Antibody Fv variants against a gene transfer agent family protein from Aurantimonadaceae

Target sequence: MNPVRQFFGDAERDFALSETLVVEIERKAGVGIGSFWKRLMSGDYFLADPFEVVRLALVGGGTDPQEAKALVETYARPRPVQETVLLALEILGTFLVGVDSEEAGA

Starting Fv, with heavy (HC) and light (LC) chains each numbered sequentially: VH: QVQLLESGGKLVKPGGSLRLSCAASGFTGPPLSMIWIRQAPGKGLEWISYILYYLRKIIYADSLMGRFTISRDNAKNSLYLQMNSLRTEDTAVYYCARSDLPGRGSSGGLNAFDHWGQGTLVTVSS VL: DIVMTQSPLSLPVTPGEPASISCRSSQSPLDYFGELMLEWYLQKPGQSPQLLIYLISNRASGVPDRFSGSGSGTDFTLKISRVEAEDAGVYYCMQLGKNSATFGGGTKVEIK

Co-folded model of the target and the binder:
Amino acid sequence: MNPVRQFFGDAERDFALSETLVVEIERKAGVGIGSFWKRLMSGDYFLADPFEVVRLALVGGGTDPQEAKALVETYARPRPVQETVLLALEILGTFLVGVDSEEAGA
Amino acid sequence: QVQLLESGGKLVKPGGSLRLSCAASGFTGPPLSMIWIRQAPGKGLEWISYILYYLRKIIYADSLMGRFTISRDNAKNSLYLQMNSLRTEDTAVYYCARSDLPGRGSSGGLNAFDHWGQGTLVTVSS
Amino acid sequence: DIVMTQSPLSLPVTPGEPASISCRSSQSPLDYFGELMLEWYLQKPGQSPQLLIYLISNRASGVPDRFSGSGSGTDFTLKISRVEAEDAGVYYCMQLGKNSATFGGGTKVEIK
Repeated sequence: MNPVRQFFGDAERDFALSETLVVEIERKAGVGIGSFWKRLMSGDYFLADPFEVVRLALVGGGTDPQEAKALVETYARPRPVQETVLLALEILGTFLVGVDSEEAGA
Repeated sequence: QVQLLESGGKLVKPGGSLRLSCAASGFTGPPLSMIWIRQAPGKGLEWISYILYYLRKIIYADSLMGRFTISRDNAKNSLYLQMNSLRTEDTAVYYCARSDLPGRGSSGGLNAFDHWGQGTLVTVSS
Repeated sequence: DIVMTQSPLSLPVTPGEPASISCRSSQSPLDYFGELMLEWYLQKPGQSPQLLIYLISNRASGVPDRFSGSGSGTDFTLKISRVEAEDAGVYYCMQLGKNSATFGGGTKVEIK
């Protein structure tokens, strides 16, 4: 699985999900990952939804769990939540659909 | 005040090349998706290509693949359309449009294009 | 690409009367996650297109409740319960599935 790699807070960070982490997202959200995706896209998400995706993806990308929580609290929570929703969608999209190698530059 | 502004439309000879720009201003954060659409004089709407920012995926209309290329510059909040080997039937008004997550003057996600530019005219003629 | 077929091509309507526009797709316009991605746009004379309906039946912000969308599978309908003068223009259905983004041919609504 190719991680999403981008600057987050103070450093370049890897964001990656595994099947185990996706099952954890489903367990915490109380819905299947397809429904979870739809509520993120439609704006019907719970506040925790985008932050938990990013936190778990930091862990999946190799960040220590306690550091991942601190990074989200320091660099994501104080900002407009839609920034975190967009990052969460990118992370989930990479796992669920994949990424084309011919995508235009970021 | 959010705005999309297309630019670069002009008269070009057949076989020529042209790059169109779509500049976004007033938006907070990147789009969910963006699309180039054209409308030939007196005709309907025709899609050219769209980009799904959250999937990093670009999709082209089959008939235009290989001649037109979409690209972006996130630092400048701009989307581009490079048009090569232009033909007279490429004469049209070219629009860019953008979708965003709900709650920014936007109707909702799921690639609903609720922000459009005014269009830029490309004329391909000898 | 998914072919979008609209009918009628032209629809003269008396103000205050209902209007109905049909759109049929050659296959269900599903996105990567199984949503039917069917939208309706209005282009008033001299203007850029504007979004009316997304996801078959959701009205865009600021769209009056006289506009409603419905449908499933490959058959979709836009209804205007009481047409007003400002409703004149060309209506387009559009699908935005995983592989293409195609428009119907348009329906010109004229106010008599």

All structures and binding effects described here came from computation rather than measurement.

1. With HC R104P in CDR-H3, predicted affinity rose. The arginine had hydrogen-bonded to target Gln82, whereas proline rested against target Tyr45. The pose shifted: Gln82 gained a backbone hydrogen bond from HC Leu101 and contact with HC Pro30, HC Arg56 bonded to target Gln6, and LC Phe33 left target Leu96. Proline may have stiffened the loop in a favorable shape. This variant became the parent.

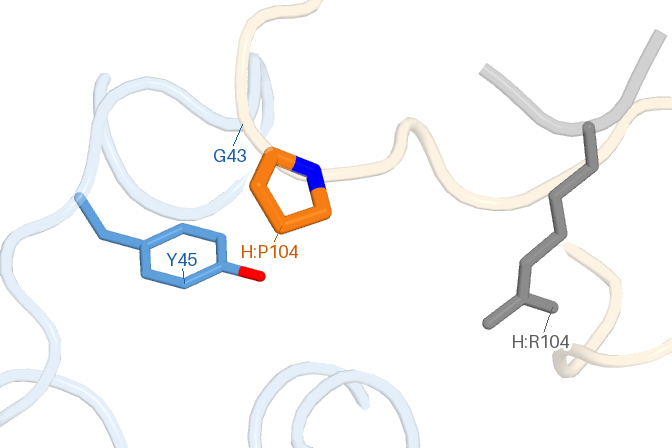
HC R104P near target Gly43 and Tyr45, the old binder overlaid on the new pose, with the old side chain gray, the new orange and target residues blue. Each close-up shows one of several predicted models, with close polar atoms joined by dashes; the discussion ignores those that don't recur across predictions.

2. The CDR-H2 pair HC L52I and Y53P came out behind in the prediction. Position 52 made no lasting contact with either side chain. Tyr53 had grazed target Leu86 and Glu90, and proline grazed only Glu90. Nearby, HC Leu55 lost target Gly93 and HC Arg56 lost its bond to Gln6, suggesting a distorted loop.

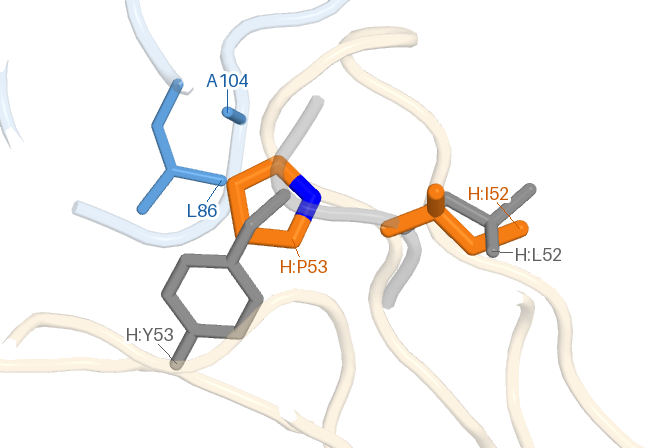
HC Y53P and L52I with target Leu86 and Ala104.

3. Predicted affinity fell sharply with HC I51Y, HC G108R and LC F33H, and the complex could not be modelled reliably. In the parent, LC Phe33 lay against target Trp37, Lys38 and Met41, a largely nonpolar patch that may suit histidine less well. HC Ile51 had no stable contact and Gly108 only brushed target Ser42, but enlarging either could have caused crowding.

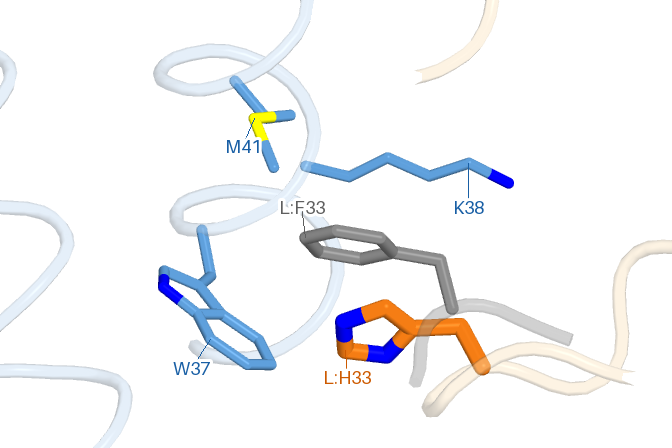
LC F33H overlaid on the parent's pose, beside target Trp37, Lys38 and Met41.

4. Combining HC L32I, S106F and S107F put the variant far behind in the prediction, with no dependable pose. Leu32 in CDR-H1 had contacted target Met41, while both CDR-H3 serines skimmed the target around Ser42. Phenyl rings may have been too bulky there, although the effect of the isoleucine could not be separated.

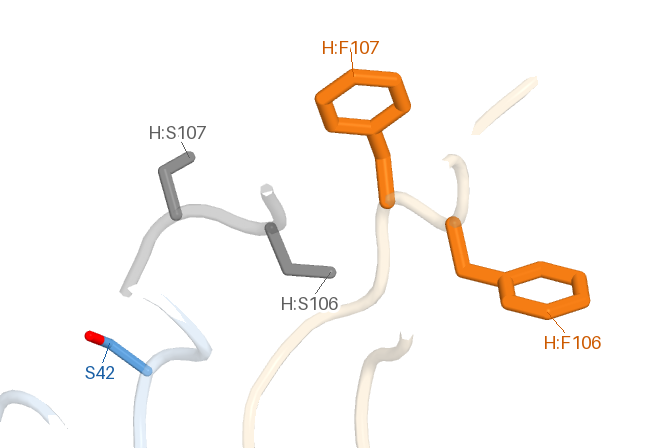
HC S107F and S106F overlaid on the parent's pose, near target Ser42.

5. HC I58T with L101A brought a large fall in predicted affinity and left the binding mode uncertain. Ile58 in CDR-H2 had touched target Glu102. Leu101 in CDR-H3 had covered target Gln82, Val85 and Leu86, a stretch of helix that alanine was probably too short to fill.

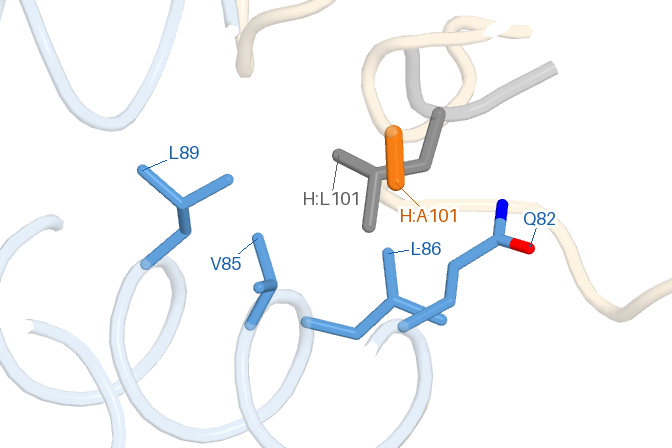
HC L101A with target Gln82, Val85, Leu86 and Leu89.

6. HC I58T alone also came out behind in the prediction, though less severely. The smaller, polar threonine lost the contact with target Glu102, and the Fv adopted a different pose. The comparison suggested that removing the Leu101 side chain had deepened the preceding loss.

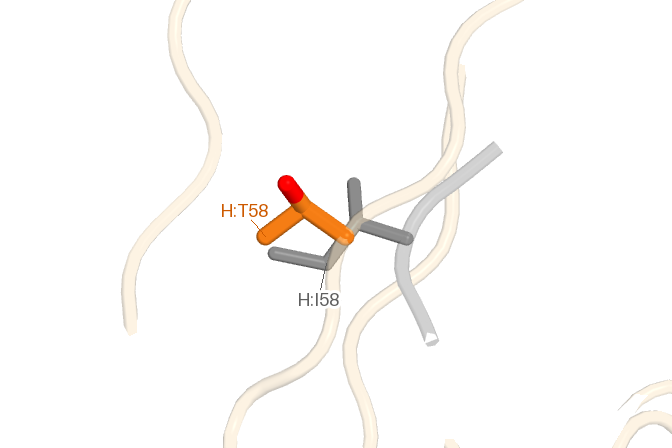
HC I58T, the old binder overlaid on the new pose, with no target residue close enough to draw.

7. For HC L32R, I51D and L101M together, predicted affinity fell steeply, and no trustworthy pose emerged. Arginine put a charge where Leu32 had met target Met41, aspartate put another at a probably buried binder position, and flexible methionine replaced the leucine lying on target Val85 and Leu86. Any of these could have contributed.

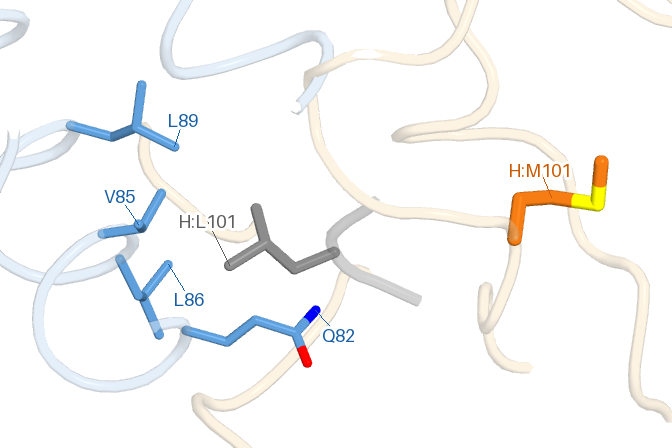
HC L101M overlaid on the parent's pose, with target Gln82, Val85, Leu86 and Leu89.

8. HC L55I in CDR-H2 left predicted affinity essentially unchanged. Leucine had reached target Trp37, Gly93 and Val99. Isoleucine kept only Trp37, while HC Ile58 picked up target Glu103. Either aliphatic shape seemed acceptable, and the parent was retained.

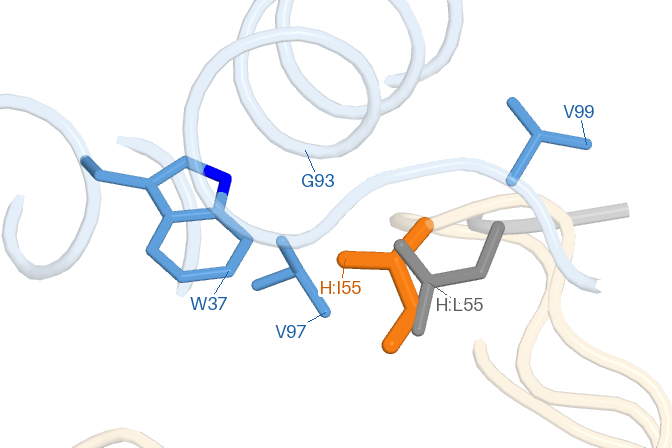
HC L55I among target Trp37, Gly93, Val97 and Val99.

9. The HC G103P variant came out ahead in the prediction and became the parent. Contacts did not explain the gain: proline, like glycine, only skirted target Gly43 and Gln82, and LC Tyr32 lost touch with target Trp37. Placed between HC Pro102 and Pro104, the new proline may have held CDR-H3 closer to its bound conformation.

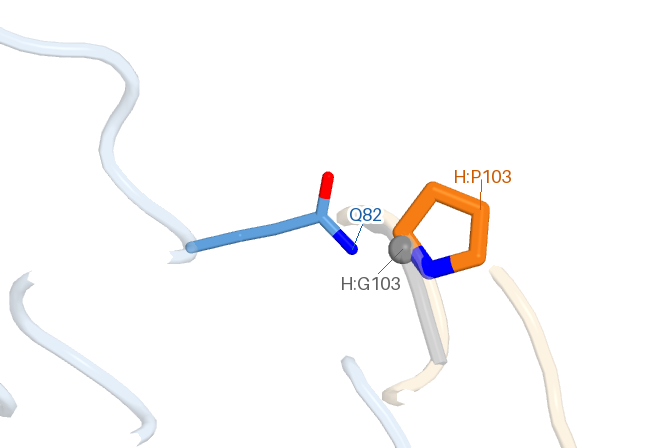
HC G103P beside target Gln82.

10. HC L32T, Y54F and I58Y together lowered predicted affinity greatly. Thr32 gave up the contact with target Met41 and only grazed Leu86. Phe54 preserved the tyrosine's contacts with target Trp37, Met41 and Leu89 and added Glu90, while neither residue at 58 engaged the target steadily. The contacts of HC Pro30 with Gln82 and HC Arg56 with Gln6 also disappeared. Losing Leu32 was a plausible cause, but was not tested alone.

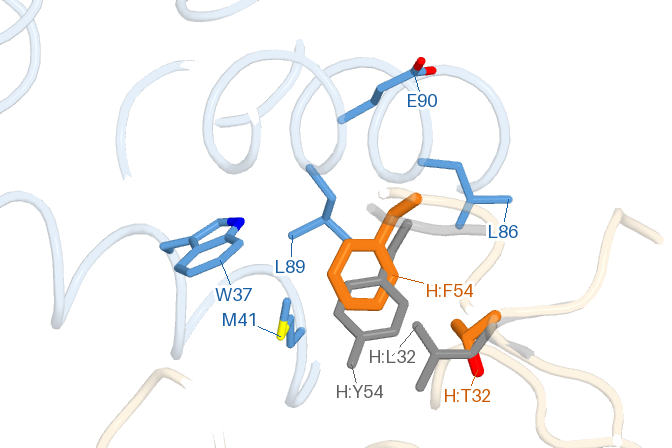
HC Y54F and L32T with target Trp37, Met41, Leu86, Leu89 and Glu90.

11. With HC L110Y, HC D114E and LC F33L, predicted affinity rose. Tyr110 in CDR-H3 reached target Met41, which the leucine had not held in this parent. In CDR-L1, Phe33 had by then touched only target Trp37, whereas leucine also met Lys38 and Met41. LC Tyr32 regained Trp37, and LC Glu35 settled against Lys38. HC position 114 formed no lasting contact before or after. Fuller coverage of this helix probably helped, and all three substitutions were carried forward.

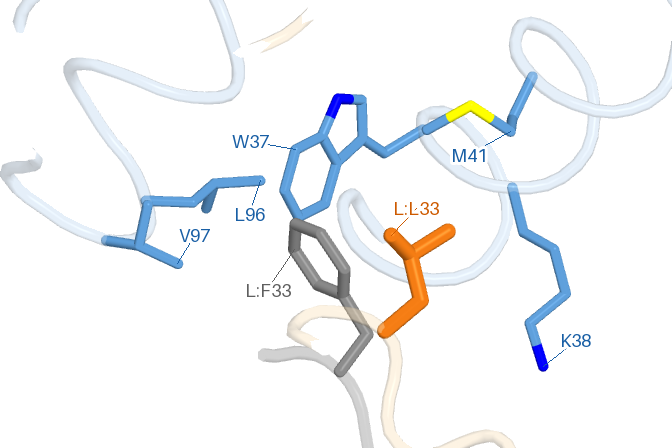
LC F33L with target Trp37, Lys38, Met41, Leu96 and Val97.

12. HC Y110F fell behind the parent in the prediction. Without the hydroxyl, the ring no longer stayed against target Met41. No hydrogen bond to the target had been evident, so the hydroxyl may have added reach or helped orient the ring.

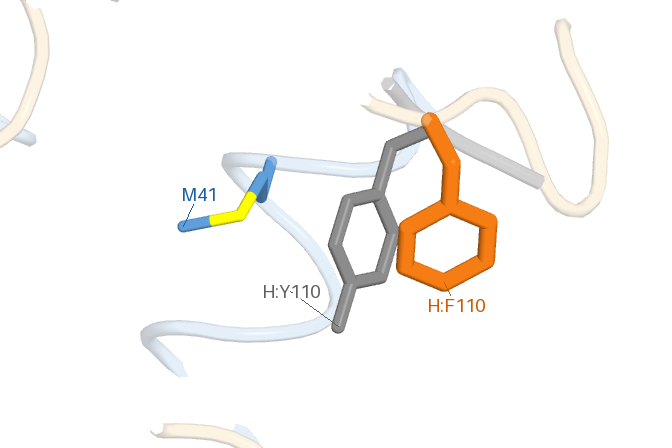
HC Y110F near target Met41.

13. Predicted affinity rose with HC S33I and LC L36I, and both entered the parent. Neither position, in CDR-H1 and CDR-L1 respectively, made steady contact with the target before or after. Any benefit was presumably indirect, perhaps through firmer support of the binding loops.

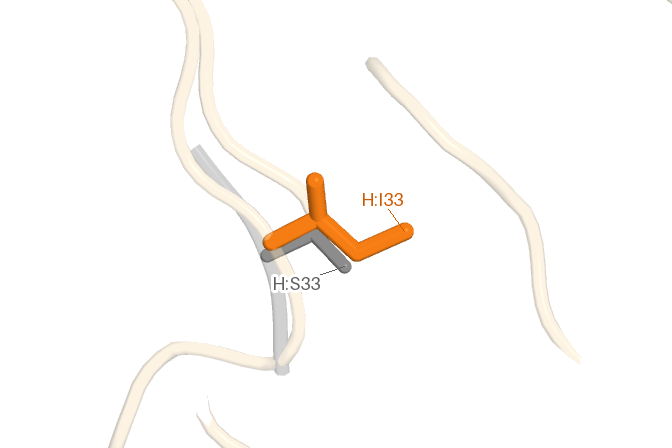
HC S33I, with no target residue close enough to draw.

14. HC Y54G in CDR-H2 came out far behind in the prediction. Glycine kept the backbone hydrogen bond with target Glu90 but abandoned Trp37, Met41 and Leu89, and HC Lys57 lost its salt bridge to target Asp100. The backbone bond evidently could not make up for a large ring against this hydrophobic surface.

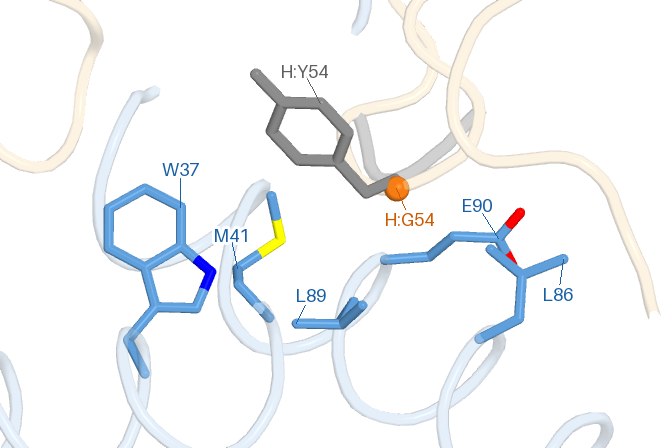
HC Y54G with target Trp37, Met41, Leu86, Leu89 and Glu90.

Variant 13 was the best overall, far ahead of the starting Fv in the prediction and with a confidently modelled interface. It carried HC S33I, G103P, R104P, L110Y and D114E, and LC F33L and L36I.

Final sequence: VH: QVQLLESGGKLVKPGGSLRLSCAASGFTGPPLIMIWIRQAPGKGLEWISYILYYLRKIIYADSLMGRFTISRDNAKNSLYLQMNSLRTEDTAVYYCARSDLPPPGSSGGYNAFEHWGQGTLVTVSS VL: DIVMTQSPLSLPVTPGEPASISCRSSQSPLDYLGEIMLEWYLQKPGQSPQLLIYLISNRASGVPDRFSGSGSGTDFTLKISRVEAEDAGVYYCMQLGKNSATFGGGTKVEIK

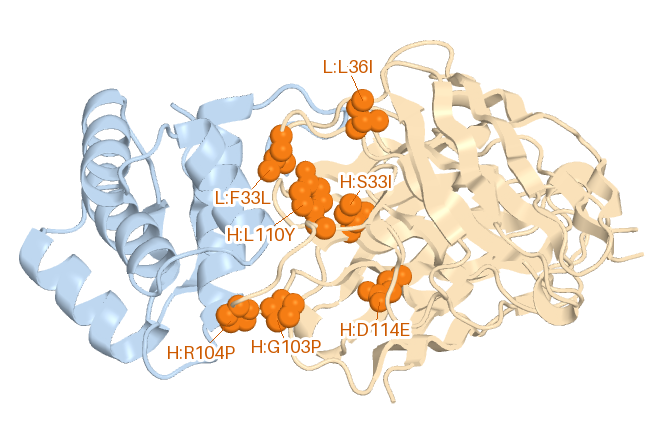
The final complex, with the target pale blue, the binder pale orange and side chains that differ from the start as orange spheres.

The predictions favored broad nonpolar coverage of the target's helices. Around target Trp37 and Met41, this meant a large ring at HC 54, tyrosine over phenylalanine at HC 110, and leucine or isoleucine at HC 55, supported by leucines at HC 32 and LC 33. HC Leu101 covered target Val85 and Leu86, and prolines were preferred at HC 103 and 104, beside backbone hydrogen bonds to target Gln82 and Gly43. Complementary charges completed the modelled interface, pairing HC Arg56 with target Glu90, HC Lys57 with target Asp100, and LC Glu35 with target Lys38.

The predictions argued against removing the ring at HC 54 or placing threonine at HC 58. With less certainty, because these substitutions came only in combinations, they also disfavored replacing HC Leu32 or Leu101, proline at HC 53, histidine at LC 33, large or charged residues at HC 51, and bulky side chains at HC 106 to 108.